Designing a minibinder against a putative cysteine synthase

A glutamine, able both to donate and to accept hydrogen bonds, sits beside a hydrophobic patch on our target, the putative cysteine synthase of Sinorhizobium fredii. Every structure and effect on binding described here comes from computation, not experiment.

Target sequence: MLHTTVTQLIGQTPVMSIDVPGRNATLVLKIEKNNPGGSMKDRMARSMVIAALQDGRLPPGGTIVESSSGNTGTGLALAALEFGLRFIAVVDHHAAPDKIRMMRALGAEIRYVEGDFREDEVAVVERQRLAAQLGAQLPGALFMNQSDNPANPEGYTGLVDELVAQLPDGIDAFVGCVGTGGSMTGISQRLKRNNPAVRTIAVEPAGSIVFGKPGHPYYQSGTGTPAGDEVGKVLDYGCIDEGVQVTDTQAFETARYIARRKGLLVGGSTGGAIYKALEFIGAGKLTGTVVTTVADGGEKYLGTIFDEEWMAKRRLLDPAIAAQLDGWLFGKARAA

Starting binder: SPEELFRQAYKYLLMGRFEEALKILEEVVKINPDHPRALYNIAAVHFWQGNTEKSIETFERAIEVDPSNVLYWAWLAFLLYRTGRPEEARKVLEEGLQRFPESERLKELLERLKKE

Here is the predicted structure of the unmutated complex.
């Protein structure tokens, strides 16, 4: 298909399989890093902007506002450029400079919150407050509010339709990361509507509070809900069969493992989802076709996850993880 | 029904499946040629696909069908401005402001045109 706009390039992403023959399972990776903004958030960003334009909350030539220095910000910057809007990204001084540069390259305006914040929920709260304030005060502006925007999960229904077409023999399980809850909700609801027996497993960082565990700091970006922040209102717990935690070491060592074994550079949250999918497969809890998403690419993490010194300094290296993964991928299912 | 078809088209819009949405929206217009939301969405989709002239024509049609919706006037003026027709955009905004004198949306667009 010959496309004429960049937002038409969002979606229609390929799938890649990793067979686990000793466990009667296939792990299927939906390659969402191939979206033009580099992540699955392109889908929800387009959905939120289209919905706001169509229902009149956002005028033509208006301004969108969001608290994000990550994949959502990049997706909104892309959507704003394509739909003829201005975009203000509200960030703090802890934002990675390359992520800011990416948004600027796509025409985003950057607004910093005032103050010197530690990496905690206080900075997140102030960023959201400023984003809401700008959306309310600036003429023709609208705070997208991804955590409480029903167009967020709606943006992922097309992902499921693609998966169903790509995997005609069916999908037995979905293992996905949970941040705002948009992708987990949108994907799981749609999958269960197609097949109520599908297993849906939500993965959060250890230290995230989505499933009621005690909060503590974690390094995984773009996923989880830190202590002091609210779980996204878009999250539908009813469509999730199980919530599980993954440590930074498990997530990041898995991302490094997949890069070396498959040549696929995945982000940290993807490493976490793959780790948990393989753990469930290895334990015999999941069989058949198990889907997860490659939510973003590892290219964004070359200075962190894929930097040995960065990992060592934070005590995140653990060679035992590769051995666990080898055992799950190449070992036989144990008799109960 | 036209409303069920419209809801189906809207789901395709949120997915960015614009060709499929247009096909269904055109069925809605076949059943009800003056369906204002279908005309609005057809016009918006043409803009997003880069079919600017078709978008302008369809917004003009939407205004004929329902001149009371300020959003159609704002869209038409915006599209005319963006395609290098600022005098026509100004006329649309001035006529729109006669009908909607309190519209901040139209006032803001007119102010942006003055800076050009």
């Amino acid at each position: 298909m010959l496309h004429t706009t960049v937002t038409q390039l969002i979606g229609q992403t390929p799938v890649m399989s990793i067979d686990v023959p000793g466990r009667n399972a296939t792990l299927v990776l939906k390659i969402e890093k191939n979206n033009p903004g580099g992540s699955m958030k392109d889908r929800m960003a387009r959905s939120m902007v289209i919905a706001a334009l169509q229902d009149g909350r956002l005028p033509p030539g208006g301004t969108i506002v969001e608290s994000s220095s990550g994949n959502t910000g990049t997706g909104l910057a892309l959507a704003a450029l394509e739909f003829g809007l201005r975009f203000i990204a509200v960030v703090d001084h802890h934002a990675a400079p390359d992520k800011i540069r990416m948004m600027r390259a796509l025409g985003a305006e950057i607004r910093y919150v005032e103050g010197d914040f530690r990496e905690d929920e206080v900075a997140v709260v102030e960023r959201q407050r400023l984003a809401a304030q700008l959306g309310a005060q600036l003429p023709g502006a609208l705070f997208m509010n991804q955590s409480d925007n029903p167009a967020n999960p709606e943006g992922y229904t097309g992902l499921v339709d693609e998966l169903v077409a790509q995997l005609p023999d069916g999908i037995d399980a979905f293992v996905g990361c949970v941040g705002t809850g948009g992708s987990m909700t949108g994907i799981s609801q749609r999958l269960k509507r197609n097949n109520p027996a599908v297993r849906t497993i939500a993965v959060e960082p250890a230290g995230s509070i989505v499933f009621g565990k005690p909060g503590h700091p974690y390094y995984q970006s773009g996923t989880g809900t830190p202590a002091g922040d609210e779980v996204g209102k878009v999250l539908d717990y009813g469509c999730i069969d199980e919530g599980v935690q993954v440590t930074d070491t498990q997530a990041f060592e898995t991302a490094r493992y997949i890069a070396r074994r498959k040549g696929l550079l995945v982000g940290g949250s993807t490493g976490g989802a793959i780790y948990k999918a393989l753990e469930f497969i290895g334990a015999g809890k999941l069989t058949g076709t198990v889907v997860t998403t490659v939510a973003d690419g590892g290219e964004k993490y070359l200075g962190t996850i894929f930097d040995e010194e960065w990992m060592a300094k934070r005590r995140l290296l653990d060679p035992a993880i590769a051995a666990q993964l080898d055992g799950w991928l190449f070992g036989k299912a144990r008799a109960a | 029904s036209p409303e069920e078809l419209f809801r189906q088209a809207y789901k395709y819009l949120l997915m960015g499946r614009f060709e499929e949405a247009l096909k269904i929206l055109e069925e809605v217009v076949k059943i009800n040629p003056d369906h204002p939301r279908a005309l609005y969405n057809i016009a918006a989709v043409h803009f997003w696909q880069g079919n600017t002239e078709k978008s302008i024509e369809t917004f003009e049609r939407a205004i004929e069908v329902d001149p009371s919706n300020v959003l159609y006037w704002a869209w038409l003026a915006f599209l005319l401005y963006r395609t290098g027709r600022p005098e026509e955009a100004r006329k649309v905004l001035e006529e729109g402001l006669q009908r909607f004198p309190e519209s901040e949306r139209l006032k803001e667009l007119l102010e942006r045109l003055k800076k050009e």

That glutamine is target Q54, initially surrounded by binder Y10, Y40, N41 and W48. Target I50, L53 and F83 form the patch. All changes are in the binder, each made to the working design, the best so far.

1. Q: What happens with F18G in helix 2, W48L in helix 3 and A74V in helix 5? A: A large predicted loss, so we keep the starting design. F18 and W48 originally cover target I50, with W48 also reaching L53, Q54 and F83, while A74 meets target P60. Afterward, the binder cannot be placed reliably. Removing aromatic rings plausibly uncovers the patch, though no change is tested alone.

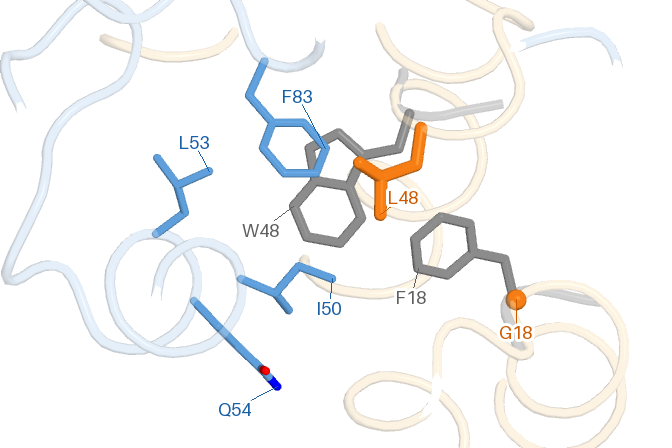
W48L and F18G near target I50, L53, Q54 and F83, with old side chains gray, new ones orange and target residues blue. Here and below, any dashes link polar atoms that lie close in one sampled model; the discussion ignores those that don't recur across predictions.

2. Q: What about G16D in a loop, A44T in helix 3, and F78Y and R82L in helix 5? A: This design is predicted to bind far worse and is dropped. Beforehand, F78 lies against target P60, G61 and G84, while the other three only graze the target. With no trustworthy arrangement afterward, contacts cannot identify the cause.

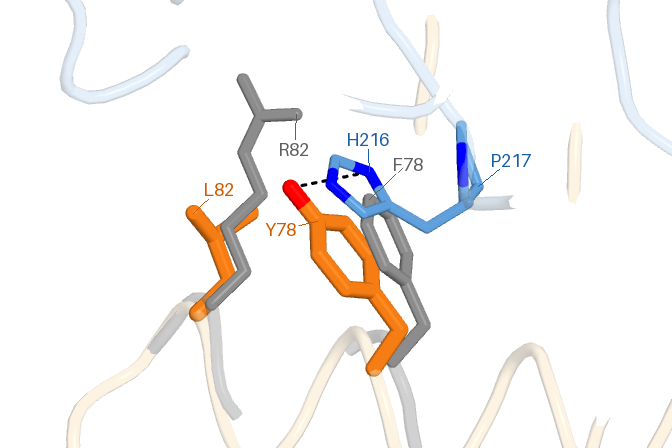
F78Y and R82L near target H216 and P217, with the old binder laid onto the new pose.

3. Q: Suppose we combine L13F in helix 1, I24R and I31E in helix 2, and A44L? A: A predicted gain, and this becomes the working design. L13 only brushes target I50, whereas F13 rests on Q54. L44 lightly touches target L53 as well as Q54, and positions 24 and 31 make no lasting contact. Extra bulk around Q54 may help, but the credit cannot be divided.

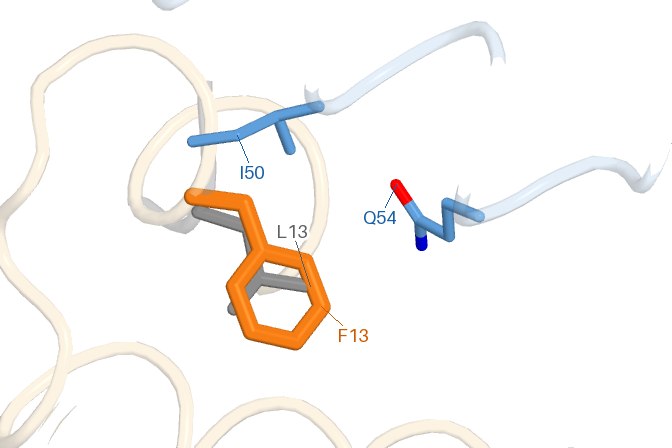
L13F beside target I50 and Q54.

4. Q: How do Y10W and F13L, both in helix 1, fare? A: Predicted binding is essentially unchanged, and neither is kept. Either ring at position 10 lies on target Q54, while L13 has little contact. Binder Y40 loses its hydrogen bond to the target L53 backbone. The larger ring offers no evident advantage in this pairing.

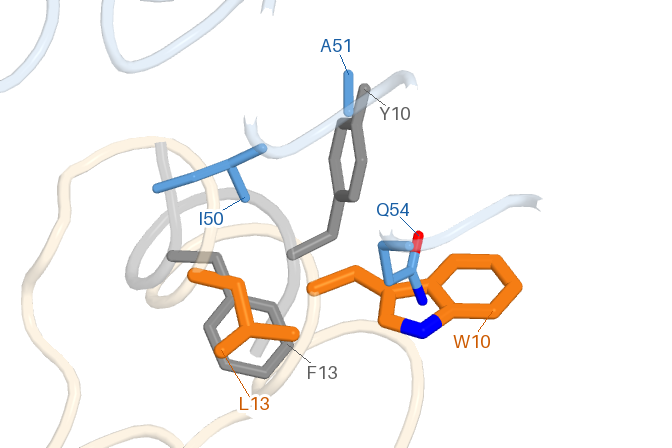
Y10W and F13L beside target I50, A51 and Q54.

5. Q: And F13L with L71V, in helix 5? A: The design is predicted to bind better, so both carry forward. Position 13 trades firm contact with target Q54 for light touches on I50 and Q54, and the shorter V71 leaves target G56. These thinner contacts do not explain the gain.

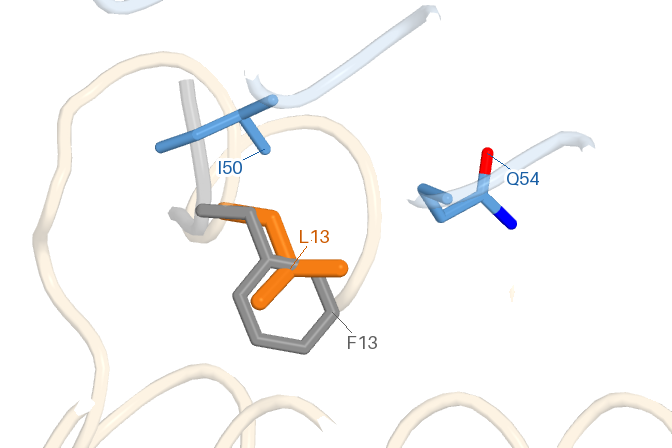
F13L beside target I50 and Q54.

6. Q: What follows from R37Y, in helix 3, with V71L? A: No clear predicted difference, so the working design stands. Unlike the arginine, Y37 hydrogen-bonds to target Q54, and L71 skims G56 and P60. However, binder Y40 and N41 lose packing against Q54, so the new bond may merely replace other interactions.

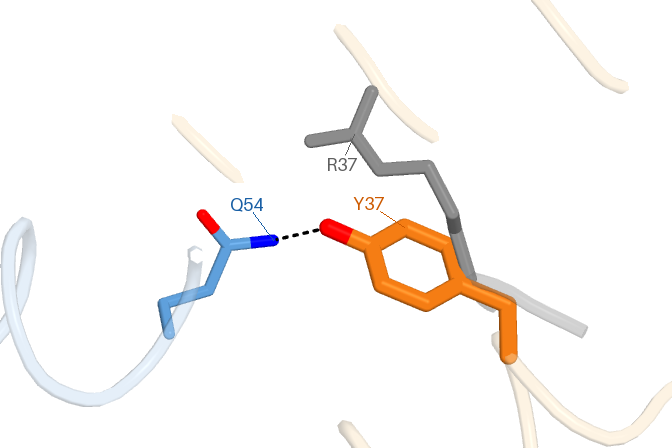
R37Y beside target Q54.

7. Q: What if V71L comes with F78Y? A: The prediction stays about level, and we keep neither. L71 brushes the target loop at G56, P59 and P60. Y78 retains the phenylalanine's contact with P60 but loses G61, and its added hydroxyl brings no apparent benefit.

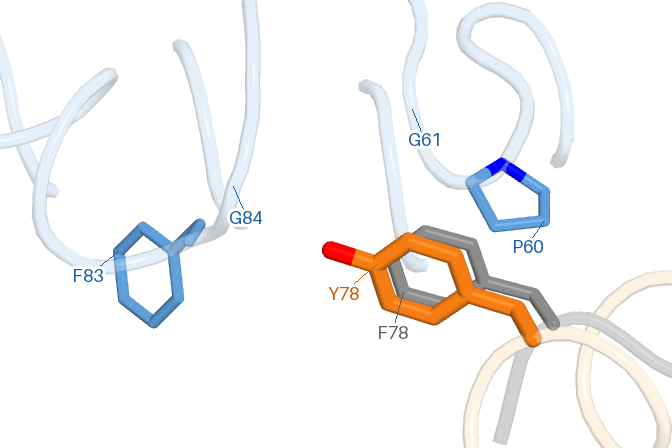
F78Y beside target P60, G61, F83 and G84.

8. Q: What does V71R do alone? A: It gives a predicted gain and joins the working design. Where valine has no stable contact, arginine lies against target G56 and hydrogen-bonds to the D55 backbone. Its length and hydrogen-bond donors probably suit this spot, even though binder W48 loses contact with target L53.

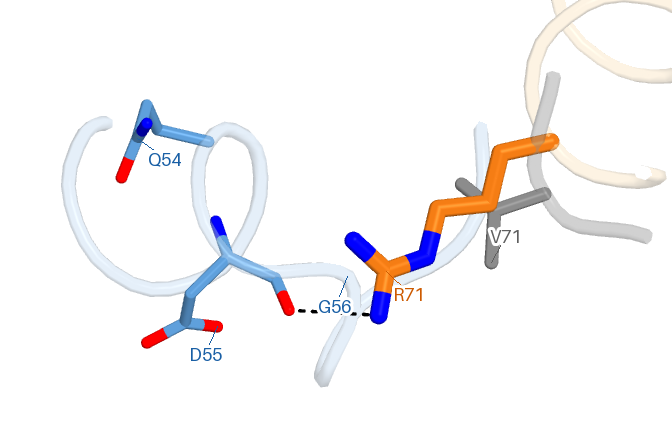
V71R beside target Q54, D55 and G56.

9. Q: How about R7E, in helix 1, with R71L? A: Probably a predicted loss, so R71 stays. Position 7 has no persistent target contact either way. Leucine only grazes the target loop, and its side chain cannot bond to the D55 backbone, which may contribute. The charge reversal at position 7 could also matter.

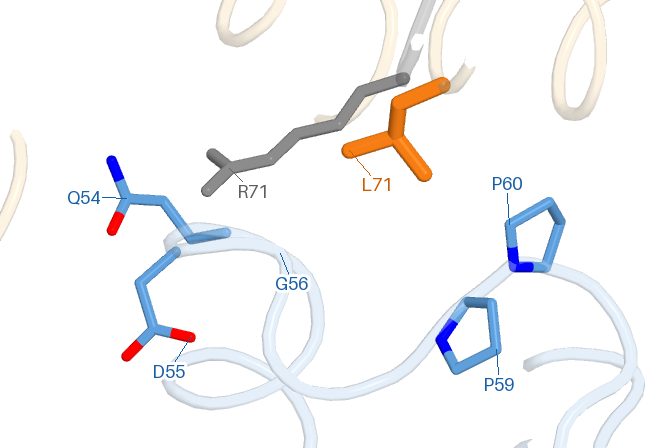
R71L beside target Q54, D55, G56, P59 and P60.

10. Q: And Q49L, in helix 3, with R71L? A: This pair is predicted to bind worse and is set aside. The backbone hydrogen bond between Q49 and target T4 disappears, leaving L49 loosely against T4 and Q8. L71 meets target P59 but gives up the D55 bond. Losing both polar links is a plausible cause.

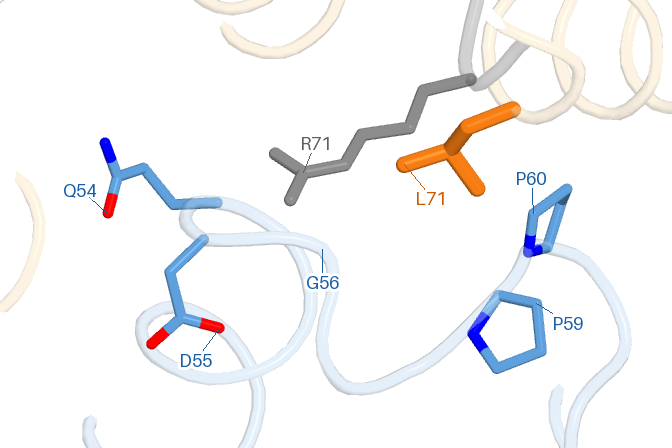
R71L near target D55, G56 and P59.

11. Q: What comes of W48F with R71L? A: A predicted gain, and both enter the working design. W48 touches target I50 and F83, while F48 also reaches L53, and binder L14 gains contact with I50. L71 again forfeits the D55 bond. Since R71L brings no gain in designs 9 and 10, a better fit of the smaller ring is the likelier explanation.

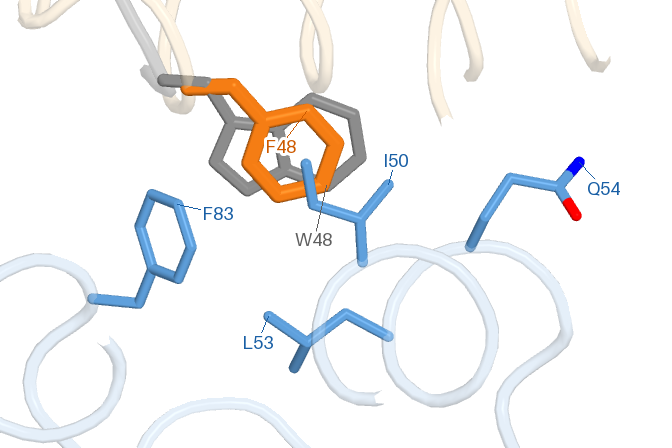
W48F beside target I50, L53, Q54 and F83.

12. Q: Where do K11Q, in helix 1, and F48W take us? A: To a predicted loss, so neither is adopted. K11 forms a salt bridge with target E154, which neutral Q11 scarcely reaches. W48 meets the same residues as F48, but binder Y40 loses its bond to the target Q54 backbone. Both lost charge and added bulk may count.

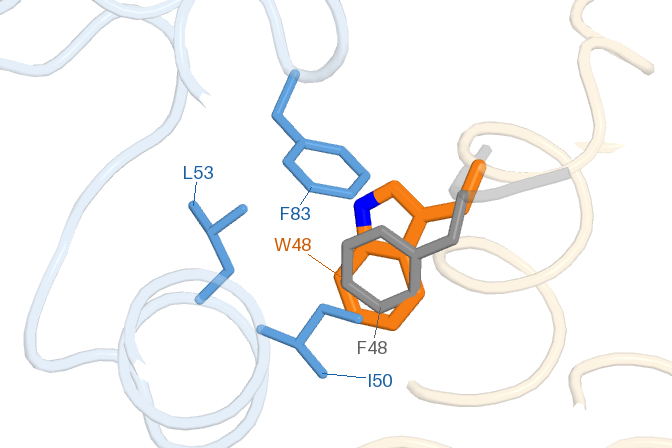
F48W beside target I50, L53 and F83.

13. Q: What if F48W accompanies L71F? A: A large predicted loss, and the working design holds. W48 still covers the patch, and F71 contacts target G56 and P59 more fully than leucine does. Yet binder L14 leaves target I50, while Y40 loses its backbone bond and L44 its packing at Q54. Two enlarged side chains may shift how the binder sits.

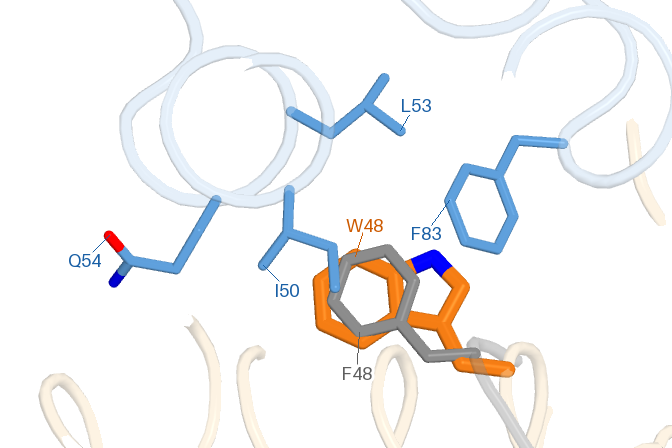
F48W beside target I50, L53, Q54 and F83.

14. Q: How does R17K, in the loop after helix 1, fare with F48W? A: The design is predicted to bind worse and is discarded. Lysine preserves the salt bridge to target D161, while W48 exchanges target L53 for Q54. Binder K11 loses its bridge to E154 and L14 its contact with I50, so the cost may lie beyond the changed positions.

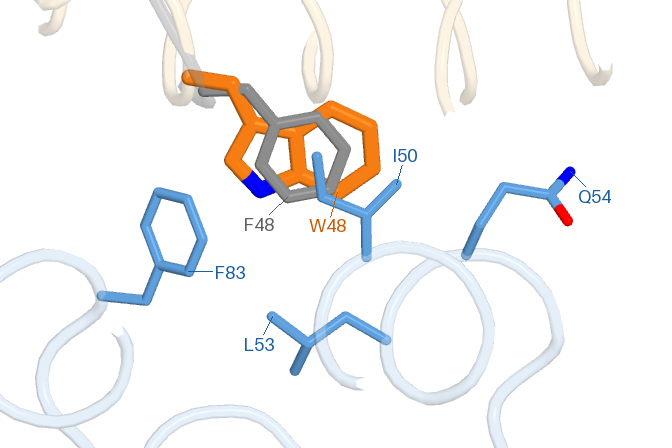
F48W among target I50, L53, Q54 and F83.

15. Q: What about the helix 3 neighbors F47M and F48W? A: They bring a predicted loss and are not kept. F47 lies against target F83, a contact methionine fails to maintain. W48 retains the patch, but binder Y40 and N41 lose hydrogen bonds to target Q54, and K11 loses its salt bridge. Either change could be responsible.

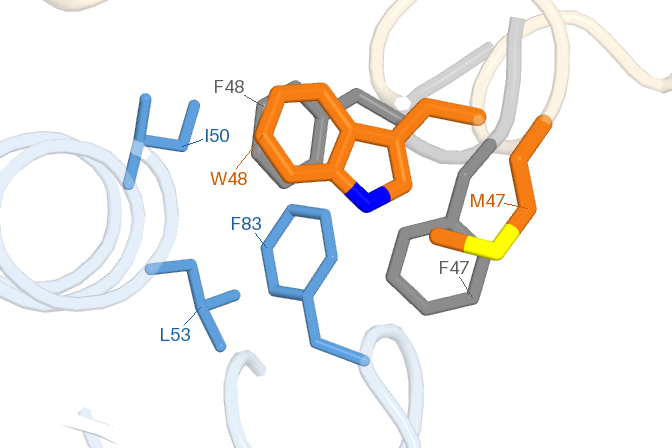
F48W and F47M beside target I50, L53 and F83.

The best overall is design 11, which carries I24R, I31E, A44L and W48F. Its interface is modelled with confidence, and it is predicted to bind far better than the start.

Final sequence: SPEELFRQAYKYLLMGRFEEALKRLEEVVKENPDHPRALYNIALVHFFQGNTEKSIETFERAIEVDPSNVLYWAWLAFLLYRTGRPEEARKVLEEGLQRFPESERLKELLERLKKE

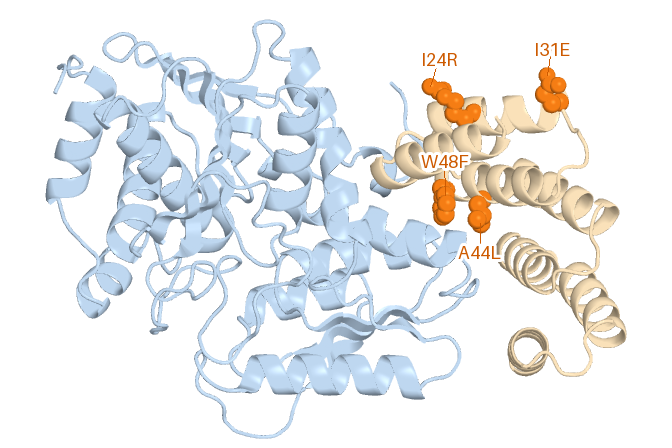
The final complex, with the target pale blue, the binder pale orange and side chains that differ from the start as orange spheres.

So what does this target want? The predictions favor hydrophobic cover for target I50, L53 and F83, supplied by binder L14, F18, F47 and F48. Phenylalanine appears preferable to tryptophan at position 48, although that swap is never tested alone. Around target Q54, they favor packing from binder Y10 and L44 and hydrogen bonds from Y40 and N41. Binder A74, W75 and F78 enclose target P60, while positive side chains at 11 and 17 pair with target E154 and D161.

At binder position 71, arginine improves on valine in the predictions, but the best design manages with leucine. They disfavor combinations that strip rings from 18, 47 or 48, enlarge 48 and 71 together, neutralize K11, or replace Q49 with leucine.